# Side-chain preferences of a minibinder against a cyanobacterial DUF4926 protein

This site on the DUF4926 domain-containing protein from Cyanobacteriota posed a problem of mixed chemistry. Its strands exposed aromatic and small aliphatic side chains next to glutamates, a glutamine and an acidic loop. A binder had to cover the nonpolar surface while leaving those polar groups with partners or access to water.

Target sequence: MIKPDLFDVVELLVDISESGLQAGDHGAIVEKYSDRAYEVEFTNPEGETLALHTLSPEQFIVVWQAKTQTWVSISDRITAAVQTLSEERQQEVLNFTRSLYKNYFRGL

Starting minibinder, 73 residues: NMTEEEKIARLKTLYGRADNFTEAIGNTQALIARQGADGSSKAMADAAQAQELVDMFTAFLKAALRLIKKLLQ

Structure prediction before any mutation:
């Protein structure tokens, strides 16, 4: 499990409707208050701050690590997103994944 | 108002953030250049994805630079 750290780029797993933010939006960690609380800045393309939110690790995944300057692989991002889900939700993900193999082998 | 020590500490953090995203932009632009020299359809698609990362890093860099400028007056 990648621990979030200063200046990492993260992707939201949840909407933050009061700021017009939605799951999939990217932000940068600008302060780490604890292992359970991170200050994340969201900007528009011009670099203007849209919002600052204190987020818990369950609300986002790390997509880019600043210390290593490396992009987190899609498979690692999927693993991180699934780990915070209930077992029932994880089973739903597994069921969906199996269905992709059926479509893949049929050539659709 | 901020003390001189608090201002210096905040500037160090902001410069660290700016340096981080400047490096990220440079690394990603080098990747795009390699994909452009390839010219294949896959390389062009990879370059387009990498350009989205440059744009994102640039937005974060601009945010840091604005805060530095504001703090320095």
């Amino acid at each position: 499990m990648i621990k979030p750290d200063l200046f990492d780029v993260v992707e939201l797993l949840v909407d933050i409707s009061e700021s017009g933010l939605q799951a999939g939006d990217h932000g940068a960690i600008v302060e780490k208050y604890s292992d359970r609380a991170y200050e994340v800045e969201f900007t528009n393309p011009e670099g203007e701050t849209l919002a600052l939110h204190t987020l818990s690790p369950e609300q986002f995944i790390v997509v880019w690590q600043a210390k290593t300057q490396t992009w987190v692989s899609i498979s690692d991002r999927i693993t991180a997103a699934v780990q915070t889900l209930s077992e029932e939700r994880q089973q739903e993900v597994l069921n969906f994944t199996r269905s992709l193999y059926k479509n893949y082998f049929r050539g659709l | 108002n901020m003390t001189e020590e608090e201002k210096i500490a905040r500037l160090k953090t902001l410069y660290g953030r700016a340096d981080n995203f400047t490096e990220a932009i440079g690394n990603t632009q080098a990747l795009i250049a390699r994909q452009g020299a390839d010219g294949s359809s896959k390389a062009m698609a990879d370059a387009a994805q990498a350009q989205e990362l440059v744009d994102m890093f640039t937005a974060f860099l601009k945010a840091a630079l604005r805060l530095i400028k504001k703090l320095l007056q």

All structures and outcomes were computed rather than measured, with each change in predicted binding reflecting how a structure prediction model rated that variant's interface. Each variant was made from, and compared with, the best design so far.

## The helices over the target's strands

The paired binder mutations F21R and A24V made the modelled interface deteriorate sharply. In helix 1, F21 had rested against target V9, A28 and W64, while A24 had touched target W64 and formed a backbone hydrogen bond to Q69. The variant could not be placed reliably and was dropped. Putting a charge on a nonpolar patch was a plausible cause, although the valine's effect was not separated.

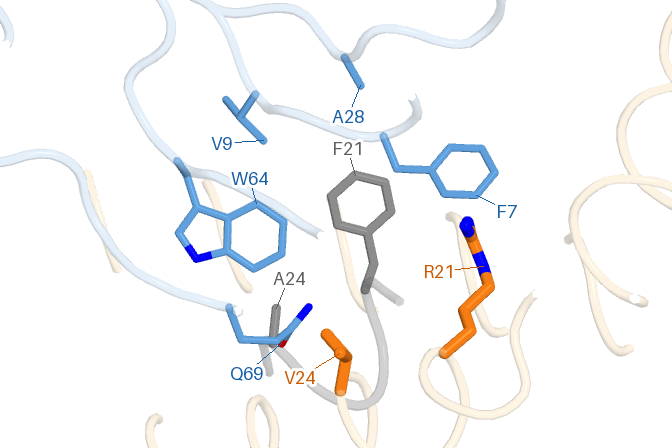
F21R and A24V laid onto the earlier design's pose, with old side chains gray, new ones orange, and target F7, V9, A28, W64 and Q69 blue. In every panel, a dashed line is a polar contact in that particular model; the text counts only contacts that most of the models share.

With G16N in helix 1, the modelled interface improved. Glycine had only grazed target F7, whereas asparagine lay against it, suggesting a benefit from covering more of the ring. The mutation was carried forward.

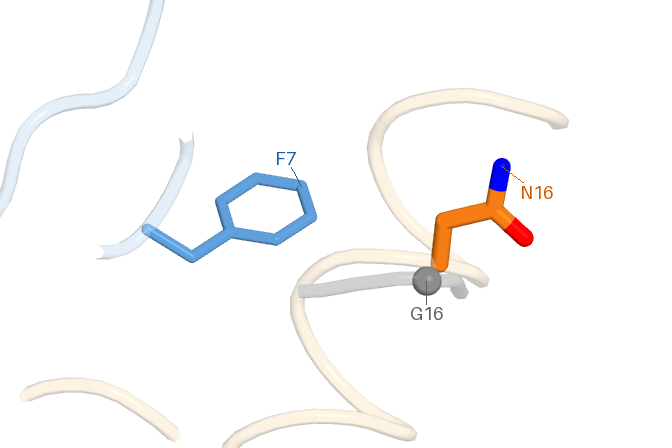
G16N beside target F7.

Combining F57W and A63N in helix 2 caused a large deterioration. Binder F57 had contacted target V9 and W64, and A63 had sat against G47 in the target's loop. With both side chains enlarged, the prediction gave no dependable pose. Crowding at either position could have been responsible, and neither mutation was kept.

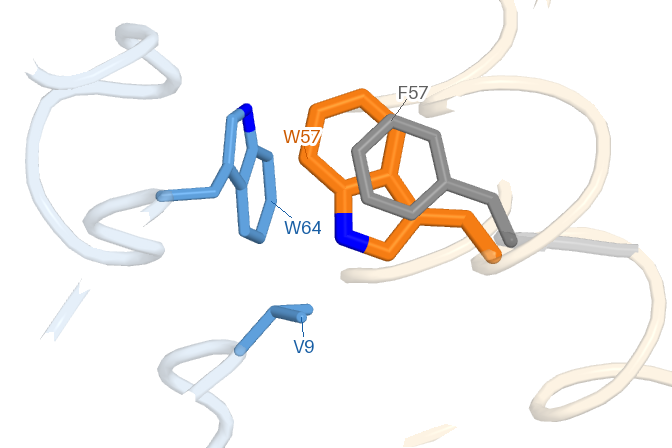
F57W laid onto the earlier design's pose, near target V9 and W64.

The modelled interface deteriorated severely with R17K and F57L. Lysine preserved the arginine's contact with target F7 and V30 but lost its salt bridge to E41, while leucine still reached target W64 but no longer V9. Binder N20, E23 and A24 also lost interactions with target Q69, although binder L53 gained contact with W64. Neither mutation could be blamed individually.

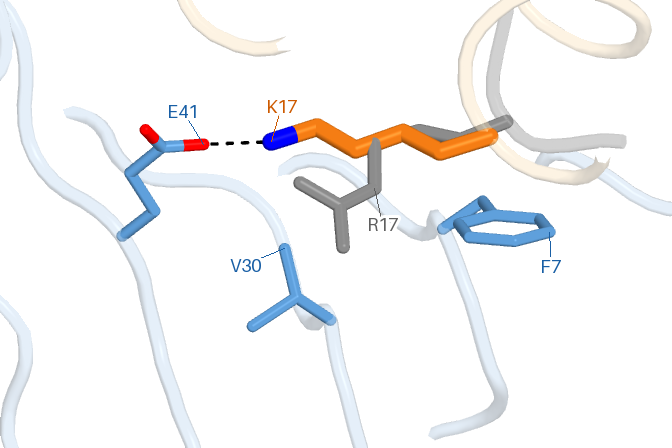
R17K with target F7, V30 and E41.

F57W alone made the modelled interface deteriorate steeply. Where phenylalanine had fitted against target V9 and W64, tryptophan left the binder without a reliable placement. The larger indole probably lacked room, and the earlier deterioration could be explained without A63N.

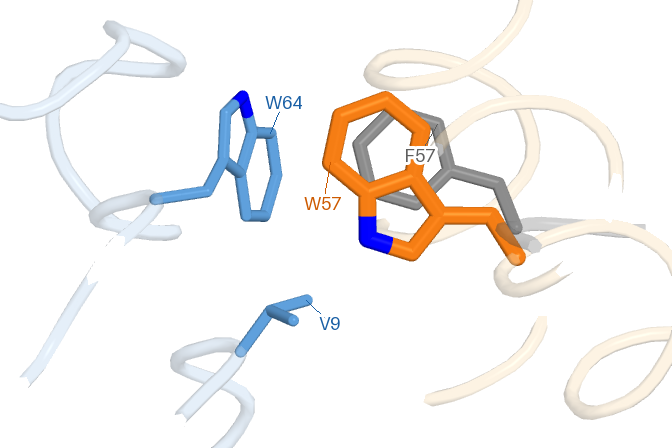
F57W next to target V9 and W64.

## The acidic loop and the aromatic patch

After K62H in helix 2, the modelled interface deteriorated. Lysine had lain along target E46, whereas histidine only brushed E46 and G47. A shorter, mostly neutral side chain presumably suited this acidic loop less well, and lysine was retained.

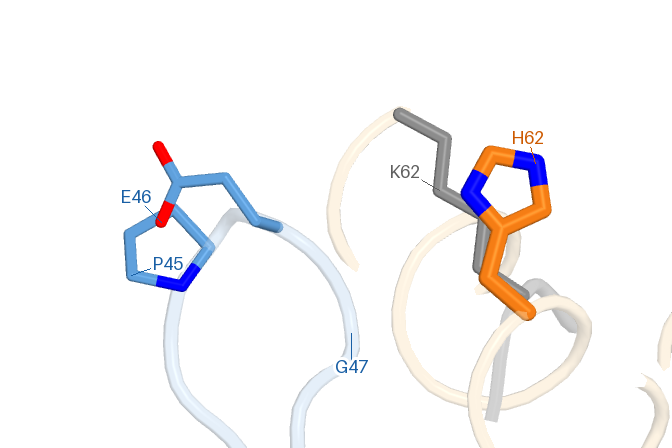
K62H beside target P45, E46 and G47.

Together, N20K and A24F in helix 1 improved the modelled interface greatly. Lysine stayed against target F7 but gave up the asparagine's hydrogen bond to Q69. Phenylalanine lost the alanine's backbone hydrogen bond but spread across target F7, W64, A66 and Q69. Elsewhere, binder E23 switched from packing to hydrogen bonding with Q69 and binder L53 reached W64, while N16 lost target F7 and R17 lost its salt bridge to target E41. Broader burial of aromatic surface may have outweighed these losses, though the two mutations were not separated. Both were carried forward.

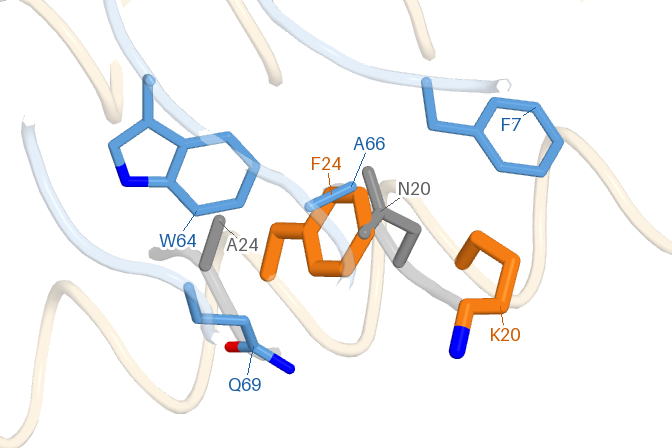
A24F and N20K with target F7, W64, A66 and Q69.

A63T in helix 2 led to a deterioration. Alanine had skimmed target E41, T43, G47 and T49, whereas threonine hydrogen bonded to the G47 backbone through its own backbone and side chain. Binder R17 also gained a salt bridge to target E31, and binder N27 settled against Q69. These added contacts did not explain the result, though threonine's β-branched shape is generally less comfortable in a helix.

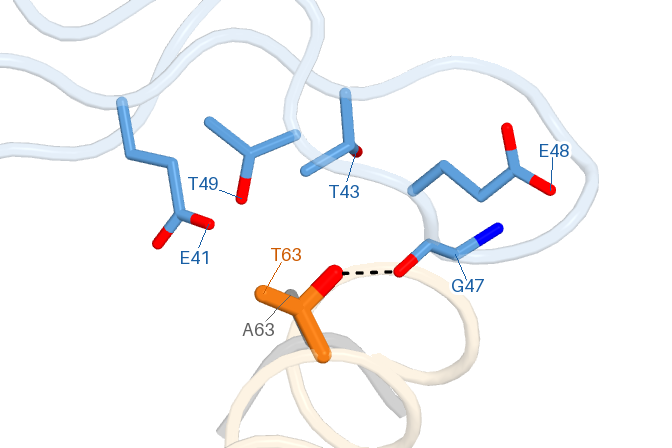
A63T among target E41, T43, G47, E48 and T49.

The modelled interface improved when F21Y in helix 1 was combined with A50N in helix 2. Tyrosine rested on target F7, as phenylalanine had in the best design so far. Asparagine formed a hydrogen bond to target W71, where alanine had made no lasting contact. That bond offered a plausible explanation, but a contribution from tyrosine could not be excluded. Both mutations were kept.

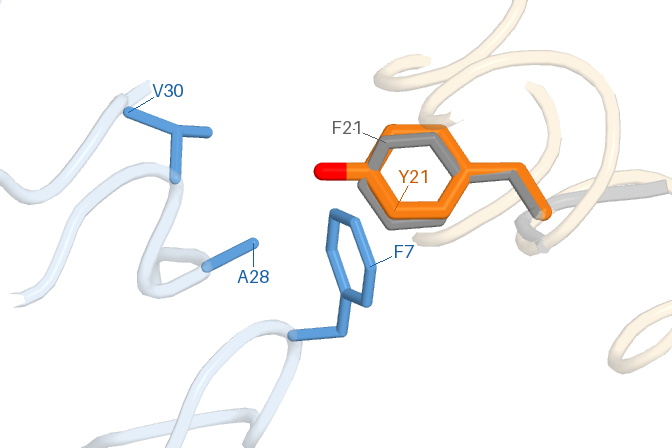
F21Y near target F7, A28 and V30.

F24L made the modelled interface deteriorate. Leucine maintained contact with target W64 and Q69 but not F7 or A66, and binder E23 lost its hydrogen bond to Q69. Hydrophobicity alone therefore seemed less useful here than a ring broad enough to span the patch. Phenylalanine stayed.

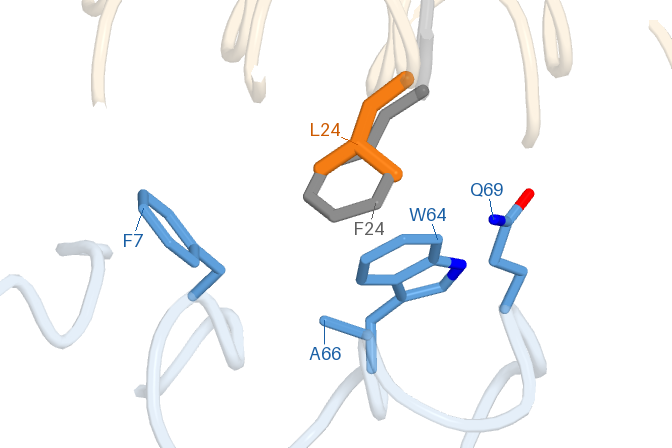
F24L with target F7, W64, A66 and Q69.

## The centre and rim of the interface

F57D left the modelled interface essentially unchanged and was not adopted. Aspartate gave up the phenylalanine's packing against target V9 and W64 and made no consistent contact of its own. Set beside the tryptophan result in an earlier design, this suggested that excess bulk mattered more than lost contact, perhaps because binder F24 and L53 now also covered W64.

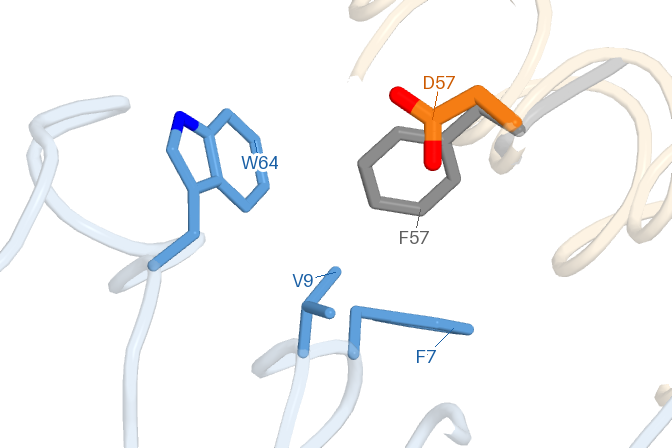
F57D near target F7, V9 and W64.

With R66K in helix 2, the modelled interface held steady. Arginine had hydrogen bonded to the backbone of target E46 and G47. Lysine kept the E46 bond and traded the other for a salt bridge to target E48, apparently an even exchange. Arginine was retained.

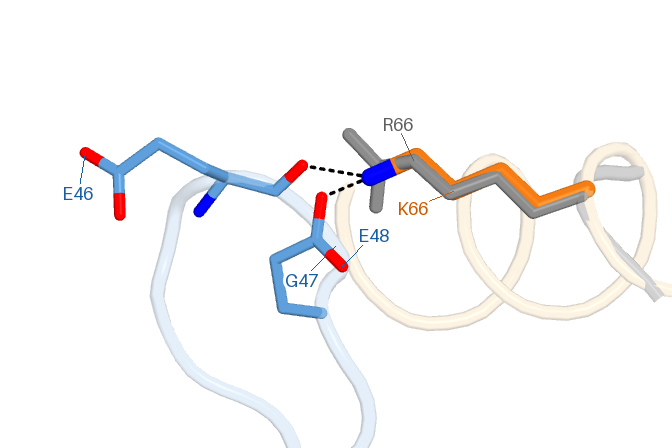
R66K beside target E46, G47 and E48.

The helix 1 pair R17Y and N27Y produced a large deterioration. Y17 touched target F7 and A66 instead of F7 and V30, and Y27 lost the asparagine's hydrogen bond to target Q69 without finding another partner. The binder shifted: its K20 moved from target F7 to A66 and K67, its F24 lost F7 and A66, and its R10 formed a salt bridge to target E31. Disrupted aromatic packing probably contributed, but either mutation could have caused it.

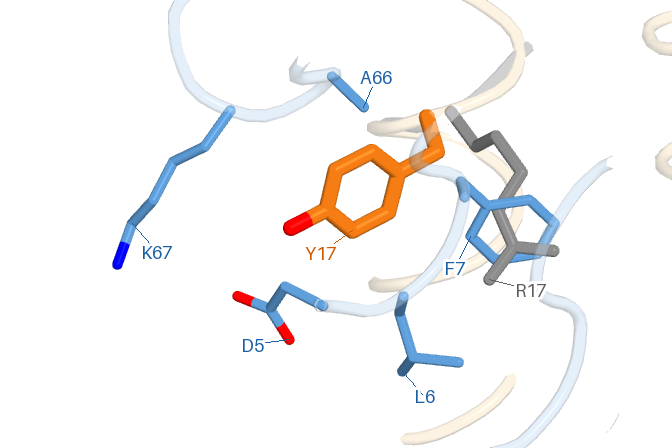
R17Y with the old binder laid onto the new pose, near target D5, L6, F7, A66 and K67.

E23Y in helix 1 made little difference to the modelled interface and was not kept. Glutamate had hydrogen bonded to target Q69, which tyrosine scarcely reached. That bond therefore appeared dispensable.

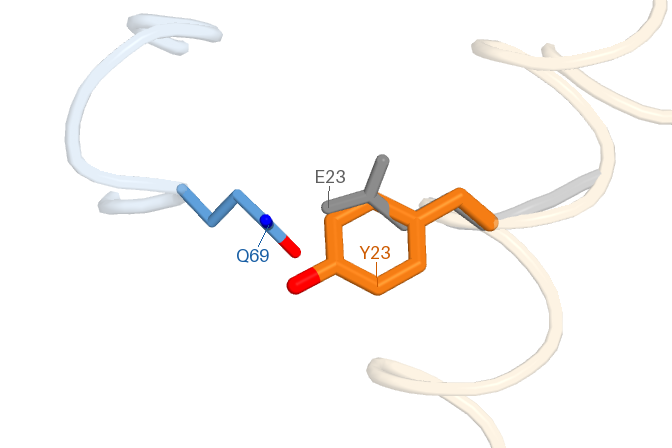
E23Y beside target Q69.

## Helix 2 over target G27 and A28

The modelled interface stayed about the same with M56F. Phenylalanine preserved the methionine's contacts with target V9 and H26 and extended to G27 and A28, while binder F60 gained contact with target E41. Either nonpolar side chain seemed adequate, and methionine remained.

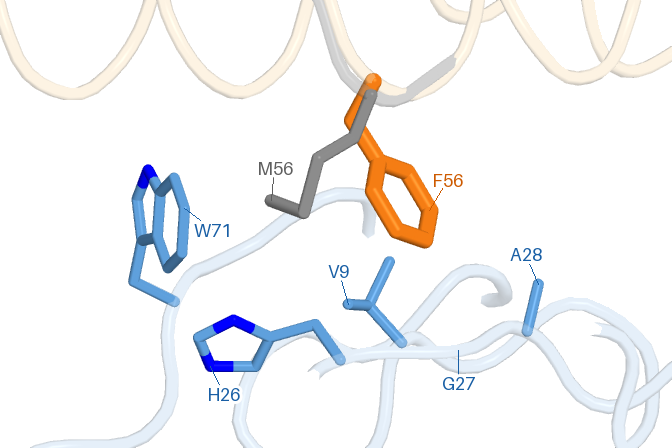
M56F with target V9, H26, G27, A28 and W71.

F60P caused the modelled interface to deteriorate heavily. Phenylalanine had covered target G27, A28 and T43, whereas proline only grazed E41 and T43. New contacts from binder M56 to target W71 and binder K62 to target G47 did not compensate. Proline lacks the amide hydrogen that a helix uses, so backbone strain may have compounded the loss of the ring.

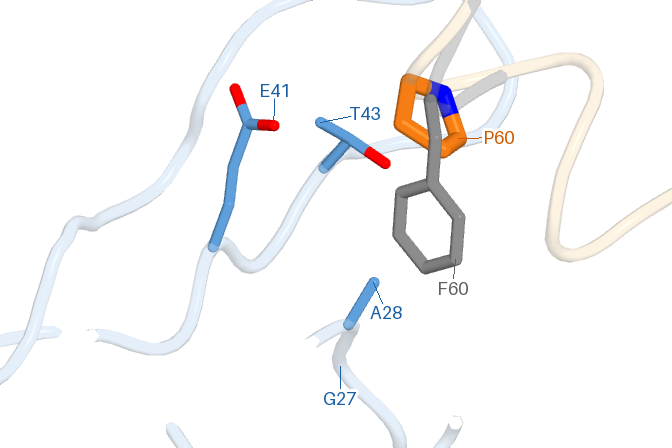
F60P near target G27, A28, E41 and T43.

F60W left the modelled interface much as it was. Tryptophan kept the phenylalanine's contacts, added target V9 and E41, and hydrogen bonded to T43 and the E41 backbone, while binder A63 lost a backbone hydrogen bond with target G47. The target's small glycine and alanine apparently left room for either ring. The mutation was not adopted.

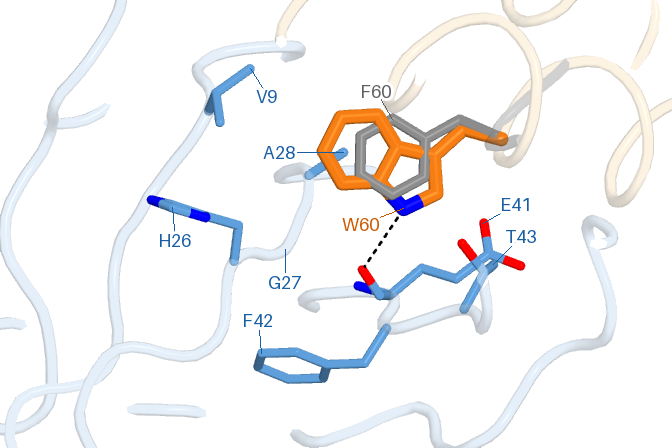
F60W with target V9, H26, G27, A28, E41, F42 and T43.

## The interface as a whole

The best design overall carried G16N, N20K, F21Y, A24F and A50N. Its interface was confidently predicted and greatly improved over that of the start.

Final sequence: NMTEEEKIARLKTLYNRADKYTEFIGNTQALIARQGADGSSKAMADAAQNQELVDMFTAFLKAALRLIKKLLQ

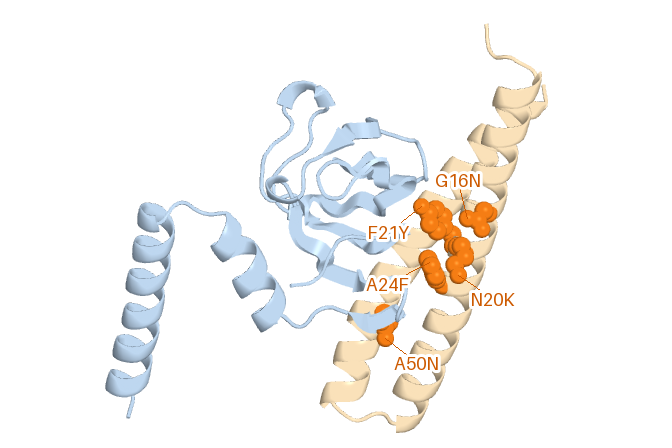
The final complex, with the target pale blue, the binder pale orange and side chains that differ from the start as orange spheres.

The predictions favored a binder with an aromatic anchor on each helix: phenylalanine at position 24 across target F7, W64, A66 and Q69, and phenylalanine or tryptophan at 60 over target G27, A28 and T43. Near the target's acidic loop, they preferred lysine to histidine at binder position 62 and alanine to threonine at 63, and accepted arginine or lysine at 66. Methionine or phenylalanine served at 56, and asparagine was preferred to glycine at 16, although its contact did not persist. Binder R17, K20, Y21, N27 and N50 belonged to the favored arrangement but were tested only in paired mutations.

The predictions disfavored tryptophan at binder position 57, proline at 60 and leucine at 24, as well as the pairs F21R with A24V, R17K with F57L, and R17Y with N27Y. Overall, they favored intact helices with rings sized to the target's nonpolar patches, while extra contacts or hydrogen bonds alone did not guarantee an improvement.